# Fitting a nanobody to a flavodoxin-like domain

The target, a flavodoxin-like domain-containing protein from Bacillota: MRVLIMHSGEGKIADLAQSLQRSFEKEGSRADLVSAAEGSTPISSAPYDLVCLLSSFSGLFKPKVPVEIDNILKRCTRLEGKKGAAFVPAKLGSTKALRLLMSLMERQGMIVDYFSTLSSPADAQSAAQRLASTAR

The starting nanobody: QVQLQESGGGLVQAGGSLRLSCAASGSLSGGFLMGWYRQAPGKQREFVAISYKRASMDAGSVKGRFTISRDNAKNTVYLQMNSLEPEDTAVYYCNVLTVTDEYWGQGTQVTVSA

Structure prediction before any mutation:
Amino acid sequence: MRVLIMHSGEGKIADLAQSLQRSFEKEGSRADLVSAAEGSTPISSAPYDLVCLLSSFSGLFKPKVPVEIDNILKRCTRLEGKKGAAFVPAKLGSTKALRLLMSLMERQGMIVDYFSTLSSPADAQSAAQRLASTAR
Amino acid sequence: QVQLQESGGGLVQAGGSLRLSCAASGSLSGGFLMGWYRQAPGKQREFVAISYKRASMDAGSVKGRFTISRDNAKNTVYLQMNSLEPEDTAVYYCNVLTVTDEYWGQGTQVTVSA
Repeated sequence: MRVLIMHSGEGKIADLAQSLQRSFEKEGSRADLVSAAEGSTPISSAPYDLVCLLSSFSGLFKPKVPVEIDNILKRCTRLEGKKGAAFVPAKLGSTKALRLLMSLMERQGMIVDYFSTLSSPADAQSAAQRLASTAR
Repeated sequence: QVQLQESGGGLVQAGGSLRLSCAASGSLSGGFLMGWYRQAPGKQREFVAISYKRASMDAGSVKGRFTISRDNAKNTVYLQMNSLEPEDTAVYYCNVLTVTDEYWGQGTQVTVSA
């Protein structure tokens, strides 16, 4: 399986995205990382079987994700019909943030039928195992 | 207006099982999460499980004992609770989350006796 992992940028989200990449590779997949905070180069999703989007968020009742998430989704091509997975940190407001993140991906035409919170490398390993097993 | 009707709560002995149901009726459009939270006396409401399409996520404390499932044709979510323990005693609330709105049921009491 070829996996594209896009994430909102610096801090714990970037560390979790790296853990997710290593976890997919342990499962026999190829995984590429792209930071939404870096570059403006167009990204093609066509080579990938799965696109993962990891985002930080702020706010409780009306969570917001970094503007870089909207920007990287616009930079990414061939997303219509692409399988997606959405991830946010585990904290108060996570379910609303997940619903928002999934809606942004769905507005690009993605099929998003996997989601979870991530707080640790163990969470990333669990997600990669589940996603790799359903792809087989 | 969206209305949530919970059922399936009650009194059960430790080690027993219960199945909660929550049916959503009214104007629901788009994709929405359906799930369960619980609140024990004197504690804050805590996450139990949510479902969206074929995916689900549950709290670590109930992993392996509780199973969430969903019948999308009926807009109904279920919580199968096995190996119940006294600390599972709480009011269980159904929750529906759309992109714009959040809805809560009135709650159903689950009491697990020793």

The site spans a target helix bearing Thr95, Lys96, Arg99, Met102 and Glu106, a loop bearing Asp113, and a strand bearing Phe115, Ser116 and Thr117. The nanobody's CDR1 and CDR3 loops meet the helix, while CDR2 reaches from helix to strand. Both chains are numbered sequentially, with no antibody numbering scheme.

All structures and outcomes described here are computational predictions, not experimental measurements. Each design makes replacements in the template, the best nanobody so far, and is compared with it.

## CDR1 and CDR2 along the helix

What does F32D/L33E/Y52L/R54K do? Binder Phe32 grazes target Arg99, and Leu33 rests against it. Binder Tyr52 lies against target Arg99, Met102, Glu106 and Phe115 and hydrogen-bonds to Glu106, while Arg54 pairs with target Asp113.

Result: The calculation strongly disfavors it and finds no reliable pose. A charge at position 33 and the loss of the tyrosine are possible causes, but the replacements cannot be separated.

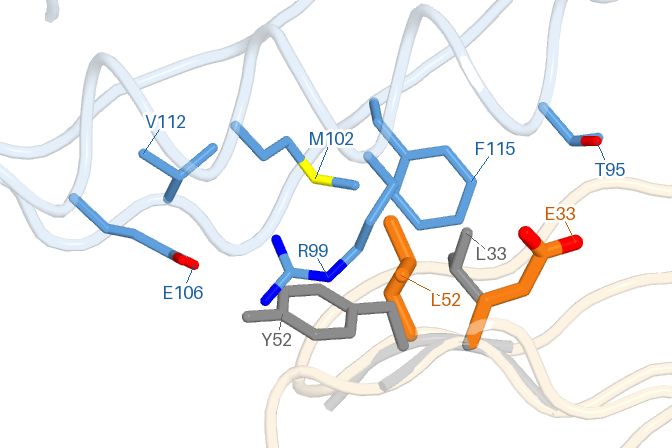
Y52L/L33E overlaid on the template's pose near target Arg99 and Glu106, with old side chains gray, new ones orange and target residues blue. Throughout, dashed lines are the polar contacts of just the one model drawn; the text follows the consensus of the predictions, so the two can differ.

How does F32L fare alone, given that binder Phe32 only brushes target Arg99?

Result: It is favored and becomes the template. Leu32 makes no lasting contact, but its neighbor Leu33 now reaches target Thr95, so the benefit may come indirectly from how CDR1 settles.

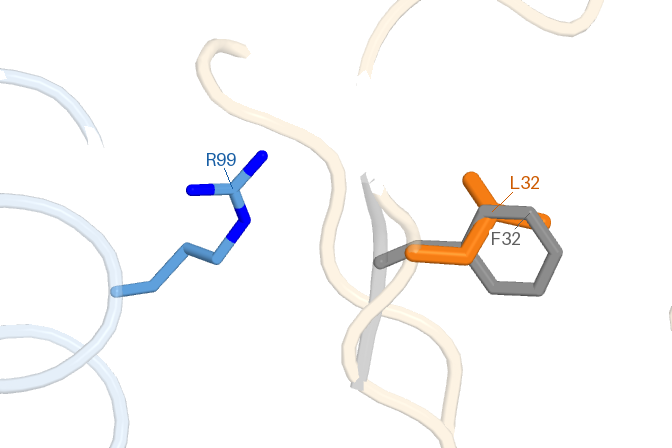
F32L beside target Arg99.

Binder Tyr52 hydrogen-bonds to target Glu106, and Lys53 forms a salt bridge with the same residue. What follows from Y52Q/K53R?

Result: This design is strongly disfavored, with no dependable placement. Since arginine keeps the positive charge, the lost aromatic ring is the likelier cause.

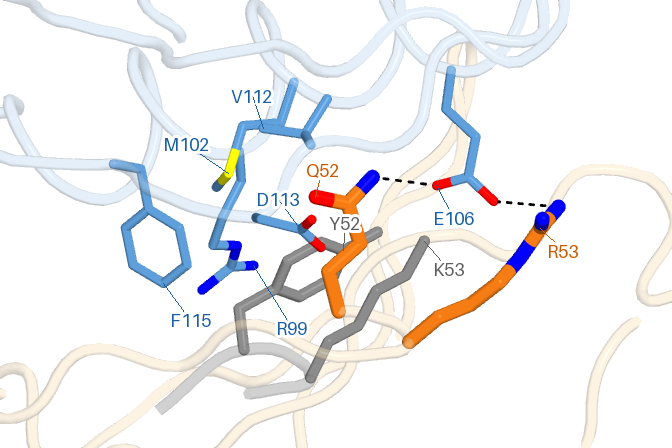
Y52Q/K53R near target Glu106, Asp113 and Phe115.

What about G31W/L33G/A55W/S56L? Binder Gly31 makes a backbone hydrogen bond to target Arg99, and Leu33 touches target Thr95 and Arg99. Binder Ala55 sits against target Phe115, which Ser56 skims.

Result: The calculation heavily disfavors the set and cannot settle on a pose. The tryptophans may crowd the interface while glycine removes packing, though no single replacement can be blamed.

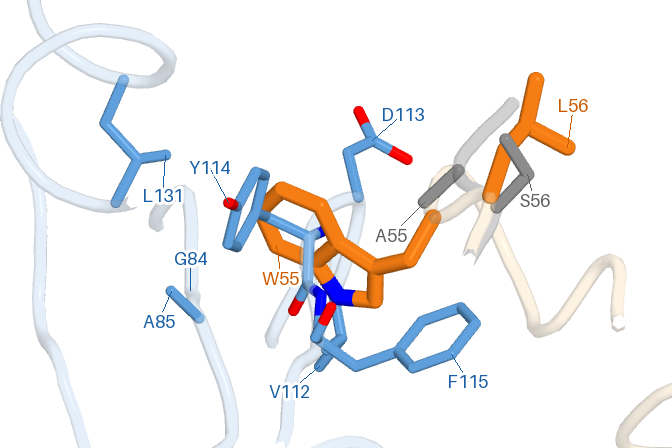
A55W/S56L overlaid on the template's pose near target Asp113, Tyr114 and Phe115.

Binder Ile50 touches target Thr95 and Phe115, Lys53 pairs with target Glu106, Ala55 meets target Phe115, and CDR3's Leu97 lies along target Thr95, Lys96 and Arg99. How does I50Y/K53P/A55G/L97Y compare?

Result: It is strongly disfavored, and its pose is uncertain. The tyrosines may be too bulky, and proline both removes a charge and restricts the backbone.

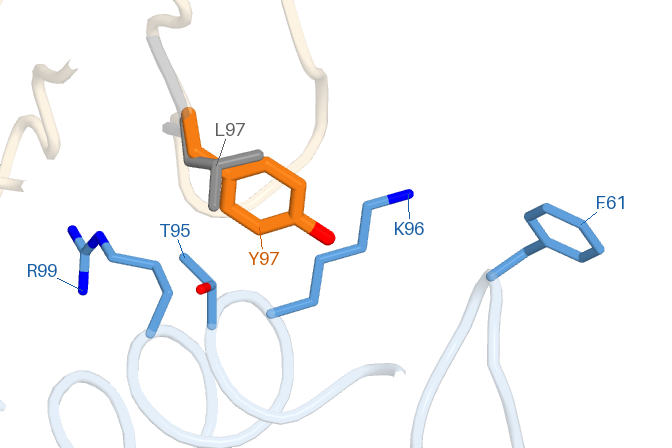
L97Y overlaid on the template's pose near target Thr95, Lys96 and Arg99.

## Around target Arg99, Met102 and Glu106

What does Y52Q do by itself, replacing the ring that spans target Arg99, Met102, Glu106 and Phe115?

Result: The calculation disfavors it sharply, yielding no trustworthy pose. In this template, glutamine apparently cannot stand in for tyrosine, which could suffice to explain Y52Q/K53R.

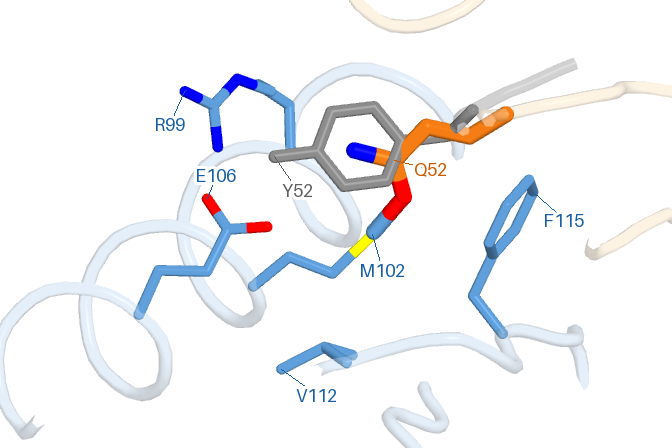
Y52Q among target Arg99, Met102, Glu106 and Phe115.

And L32Y/Y52Q, which exchanges that same ring along with binder Leu32, a residue with no steady partner?

Result: This pair is disfavored, though less severely. Gln52 touches target Met102 and hydrogen-bonds to Glu106, Tyr32 grazes target Arg99, and binder Met57 gains target Leu98. However, binder Leu33, Lys53 and Val99 lose target Thr95, Glu106 and Ser103, respectively. Tyr32 seems to soften the cost of glutamine, although its faint contact does not explain how.

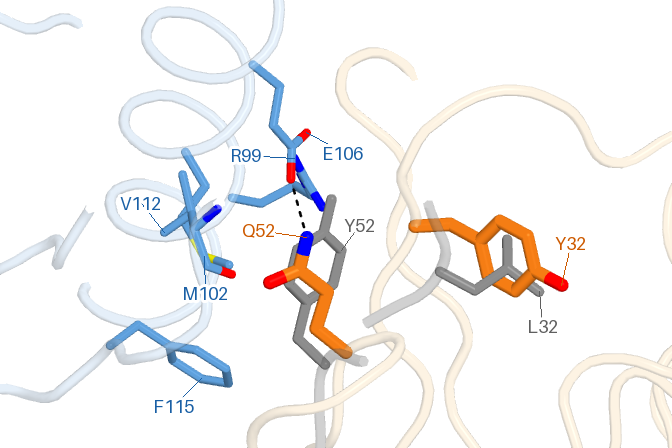
L32Y/Y52Q near target Arg99, Met102 and Glu106.

Binder Leu33 rests on target Thr95 and Arg99, and binder Glu102 forms a salt bridge with target Lys96. What happens with L33Y/E102Q?

Result: It is strongly disfavored, and no clear pose emerges. The cost could come from neutralizing the salt bridge, from burying a tyrosine hydroxyl, or from both.

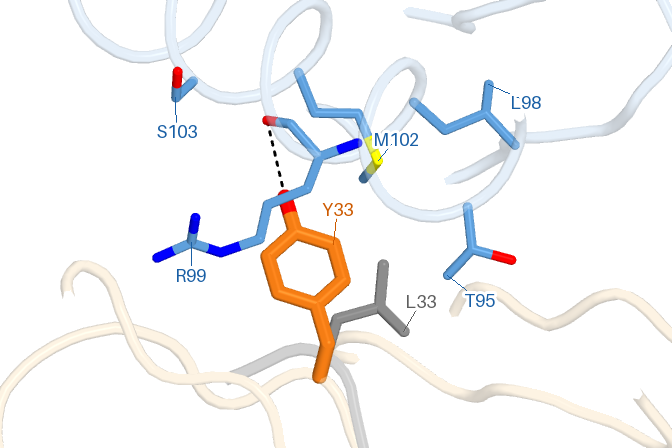
L33Y near target Thr95, Leu98, Arg99 and Met102.

What is the effect of K53L, at the binder lysine that pairs with target Glu106?

Result: The calculation disfavors it. Leu53 finds no lasting partner, which suggests that the positive charge is useful beside this acidic patch.

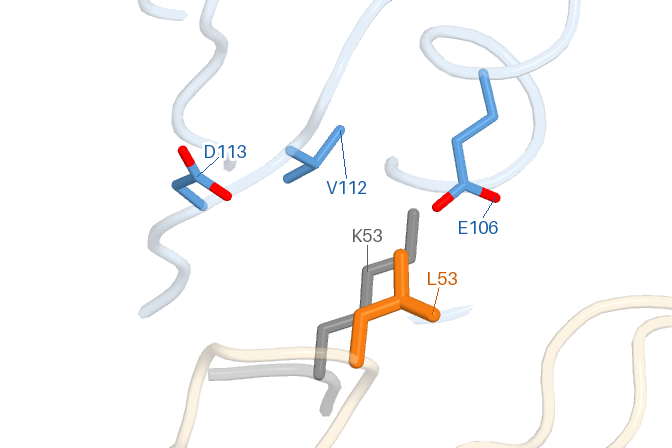
K53L near target Glu106 and Asp113.

How does Y52N fare, putting a short amide where tyrosine covers target Arg99, Met102, Glu106 and Phe115?

Result: It is neither favored nor disfavored, so the template stays. Asn52 hydrogen-bonds to the backbone of target Val112 and touches Phe115. Binder Phe47, Arg54 and Met57 gain target Thr95, Ile111 and Leu98, respectively, while Leu33 loses target Thr95 and Lys53 its salt bridge. The new contacts apparently offset the losses, so a ring at 52 is not essential.

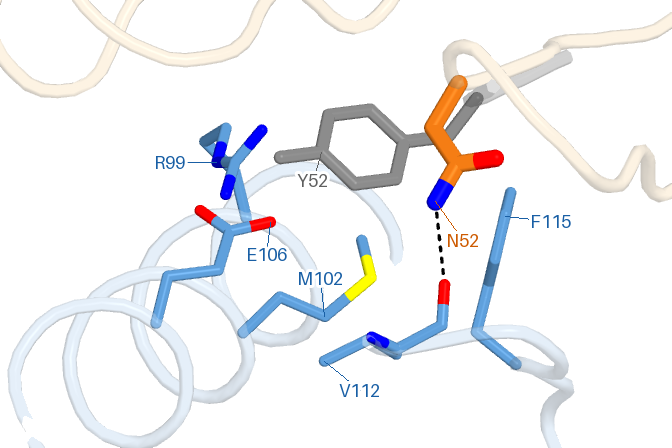
Y52N near target Glu106, Val112 and Phe115.

## Across the helix and strand

Binder Lys53 pairs with target Glu106, Ala55 meets target Phe115, Asp58 has no steady contact, and Val99 touches target Ser103. What does K53R/A55S/D58Y/V99E bring?

Result: The calculation shows no real preference, and the template is kept. Arg53 preserves the salt bridge, and Ser55 holds target Phe115 while adding a hydrogen bond to the backbone of Asp113. Tyr58 has no steady partner, and Glu99 only skims target Arg99, Ser103 and Arg107. Small gains and losses may cancel.

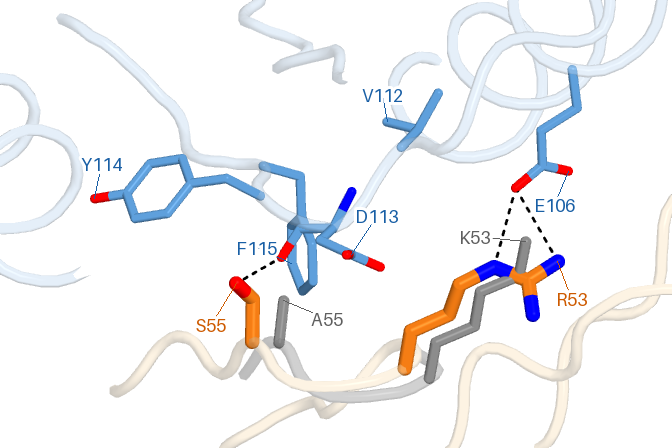
K53R/A55S near target Glu106, Asp113 and Phe115.

What of I50N/Y52G/R54Y/L97M? Binder Ile50 and Tyr52 each contact the helix and target Phe115, Arg54 pairs with target Asp113, and Leu97 lines target Thr95, Lys96 and Arg99.

Result: It is heavily disfavored and has no reliable pose. Thinner packing around target Phe115 is a plausible cause, but the other changes may contribute.

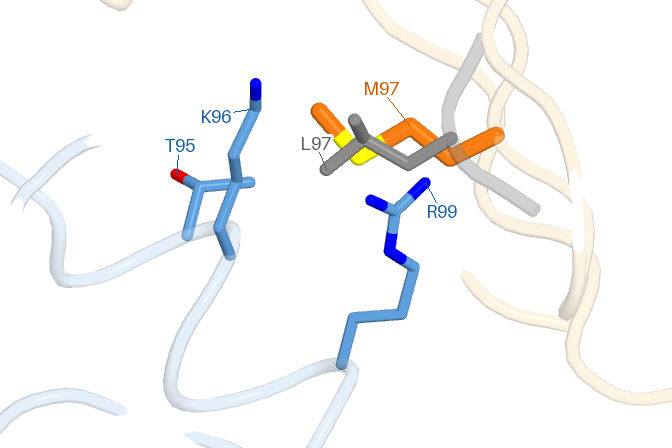
L97M beside target Thr95, Lys96 and Arg99.

Binder Leu28 and Leu32 have no steady contacts, Leu33 touches target Thr95 and Arg99, and Lys53 pairs with target Glu106. How does L28I/L32Y/L33F/K53R fare?

Result: Strongly favored by the calculation, it becomes the template. Phe33 reaches target Thr95, Leu98, Arg99, Met102 and Phe115. Ile28 remains without a partner, Tyr32 grazes target Arg99, and Arg53 brushes target Asp113. Binder Phe47, Met57 and Val99 gain target Thr95, Leu98 and Arg99, respectively, while Ile50 and Leu97 lose target Thr95. A nonpolar ring filling the space between helix and strand is the likeliest explanation, although L33F is never tested alone.

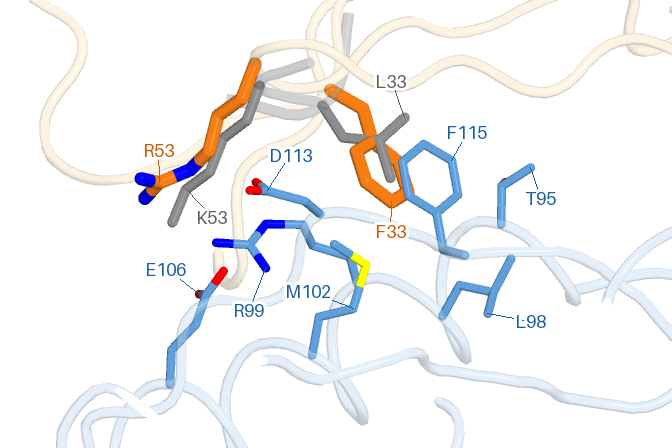
L33F/K53R near target Leu98, Met102, Asp113 and Phe115.

What does Y52Q do in this template, where Tyr52 lies against target Arg99, Met102 and Phe115 and hydrogen-bonds to Glu106?

Result: The calculation rates it about level, and it is not carried forward. Gln52 hydrogen-bonds to target Arg99 and Glu106 and touches Phe115. Binder Gly31 and Val99 let go of target Arg99, while Ile50, Leu97 and Val99 gain target Thr95, Arg99 and Leu100, respectively. Perhaps Phe33 now supplies the packing whose loss made this replacement costly before.

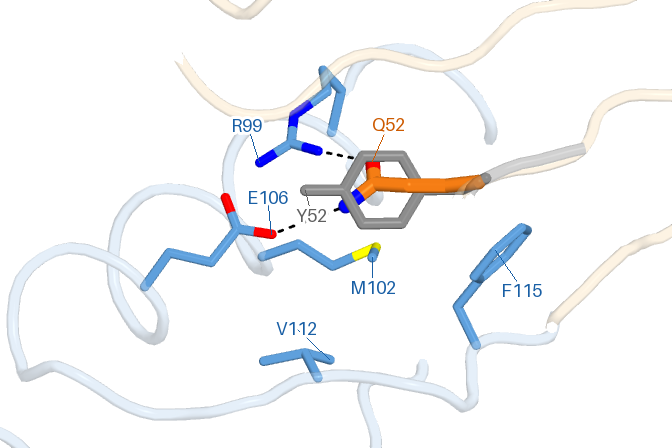
Y52Q with target Arg99, Met102, Glu106 and Phe115.

Binder Ile28 has no steady partner, Tyr32 grazes target Arg99, Ala55 meets target Phe115, and Val99 rests on target Arg99 and Ser103. What follows from I28L/Y32F/A55S/V99E?

Result: This design is disfavored. Contacts at 28 and 32 are unchanged, Ser55 adds a hydrogen bond to the backbone of target Asp113, and Leu97 gains target Arg99. Binder Glu99 keeps target Ser103 and trades Arg99 for a salt bridge with Arg107. These contacts do not explain the decline, though stripping water from new polar groups may cost more than their bonds return.

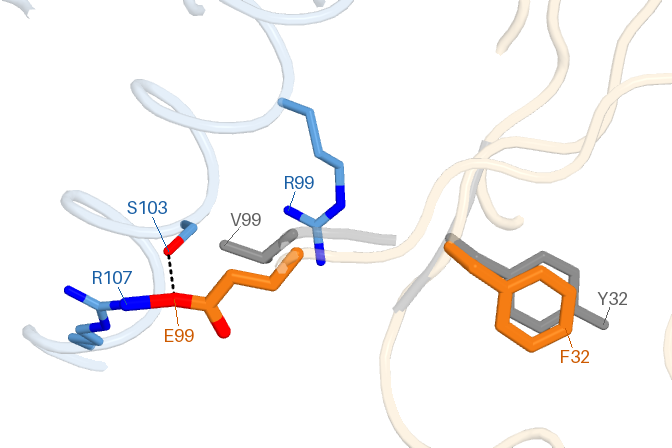
Y32F/V99E near target Arg99, Ser103 and Arg107.

What about Y52Q/D58Y? Binder Tyr52 contacts target Arg99, Met102, Glu106 and Phe115, while Asp58 has no lasting contact.

Result: The calculation favors the pair, which becomes the template. Gln52 again bonds to target Arg99 and Glu106 and touches Phe115. Binder Leu97 gains target Arg99 as Gly31 and Val99 lose it, Val99 gains target Leu100, and Arg54 loses its salt bridge with target Asp113. Because Y52Q alone is neutral here, D58Y appears to make the difference. Tyr58 has no steady contact to explain this, but removing a negative charge might help indirectly.

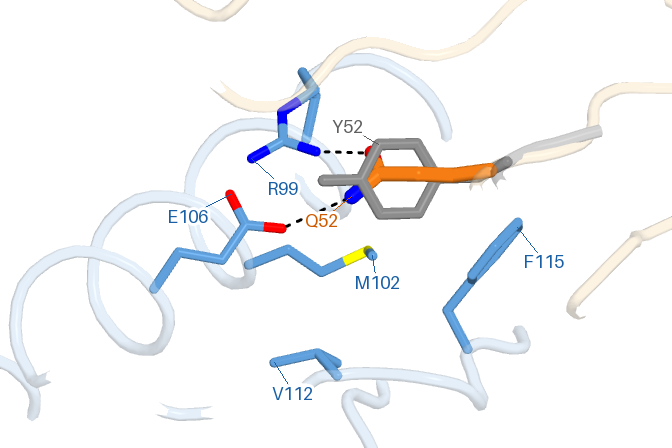
Y52Q beside target Arg99, Glu106 and Phe115.

## The whole interface

The best design overall carries L28I/F32Y/L33F/Y52Q/K53R/D58Y. It is strongly favored over the start, and its interface is predicted with confidence.

Its sequence: QVQLQESGGGLVQAGGSLRLSCAASGSISGGYFMGWYRQAPGKQREFVAISQRRASMYAGSVKGRFTISRDNAKNTVYLQMNSLEPEDTAVYYCNVLTVTDEYWGQGTQVTVSA

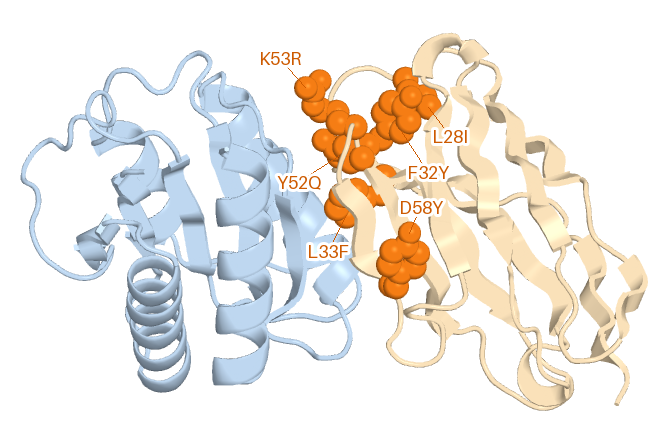
The final complex, with the target pale blue, the binder pale orange and side chains that differ from the start as orange spheres.

What does this target want? The predictions favor a nonpolar center, with binder Phe33 against target Leu98, Met102 and Phe115, and binder Ile50, Ala55 and Met57 also gathered on Phe115. In CDR3, the aliphatic Leu97 and Val99 line the helix.

Around that center, they favor complementary polar groups. Binder Gln52 hydrogen-bonds to target Arg99 and Glu106, although glutamine matches tyrosine only in the template containing Phe33. A positive residue at binder position 53 suits target Glu106 or, in the final design, Asp113. Binder Glu102 pairs with target Lys96. Alongside Gln52, tyrosines at 32 and 58 are preferred over leucine and aspartate despite little direct contact.

The predictions argue against leucine at 53 and against glutamine at 52 while 33 is still leucine. Designs with glutamate, glycine or tyrosine at 33, or bulky rings at 31, 50, 55 or 97, are also disfavored, but those replacements come only in groups, so each warning is tentative.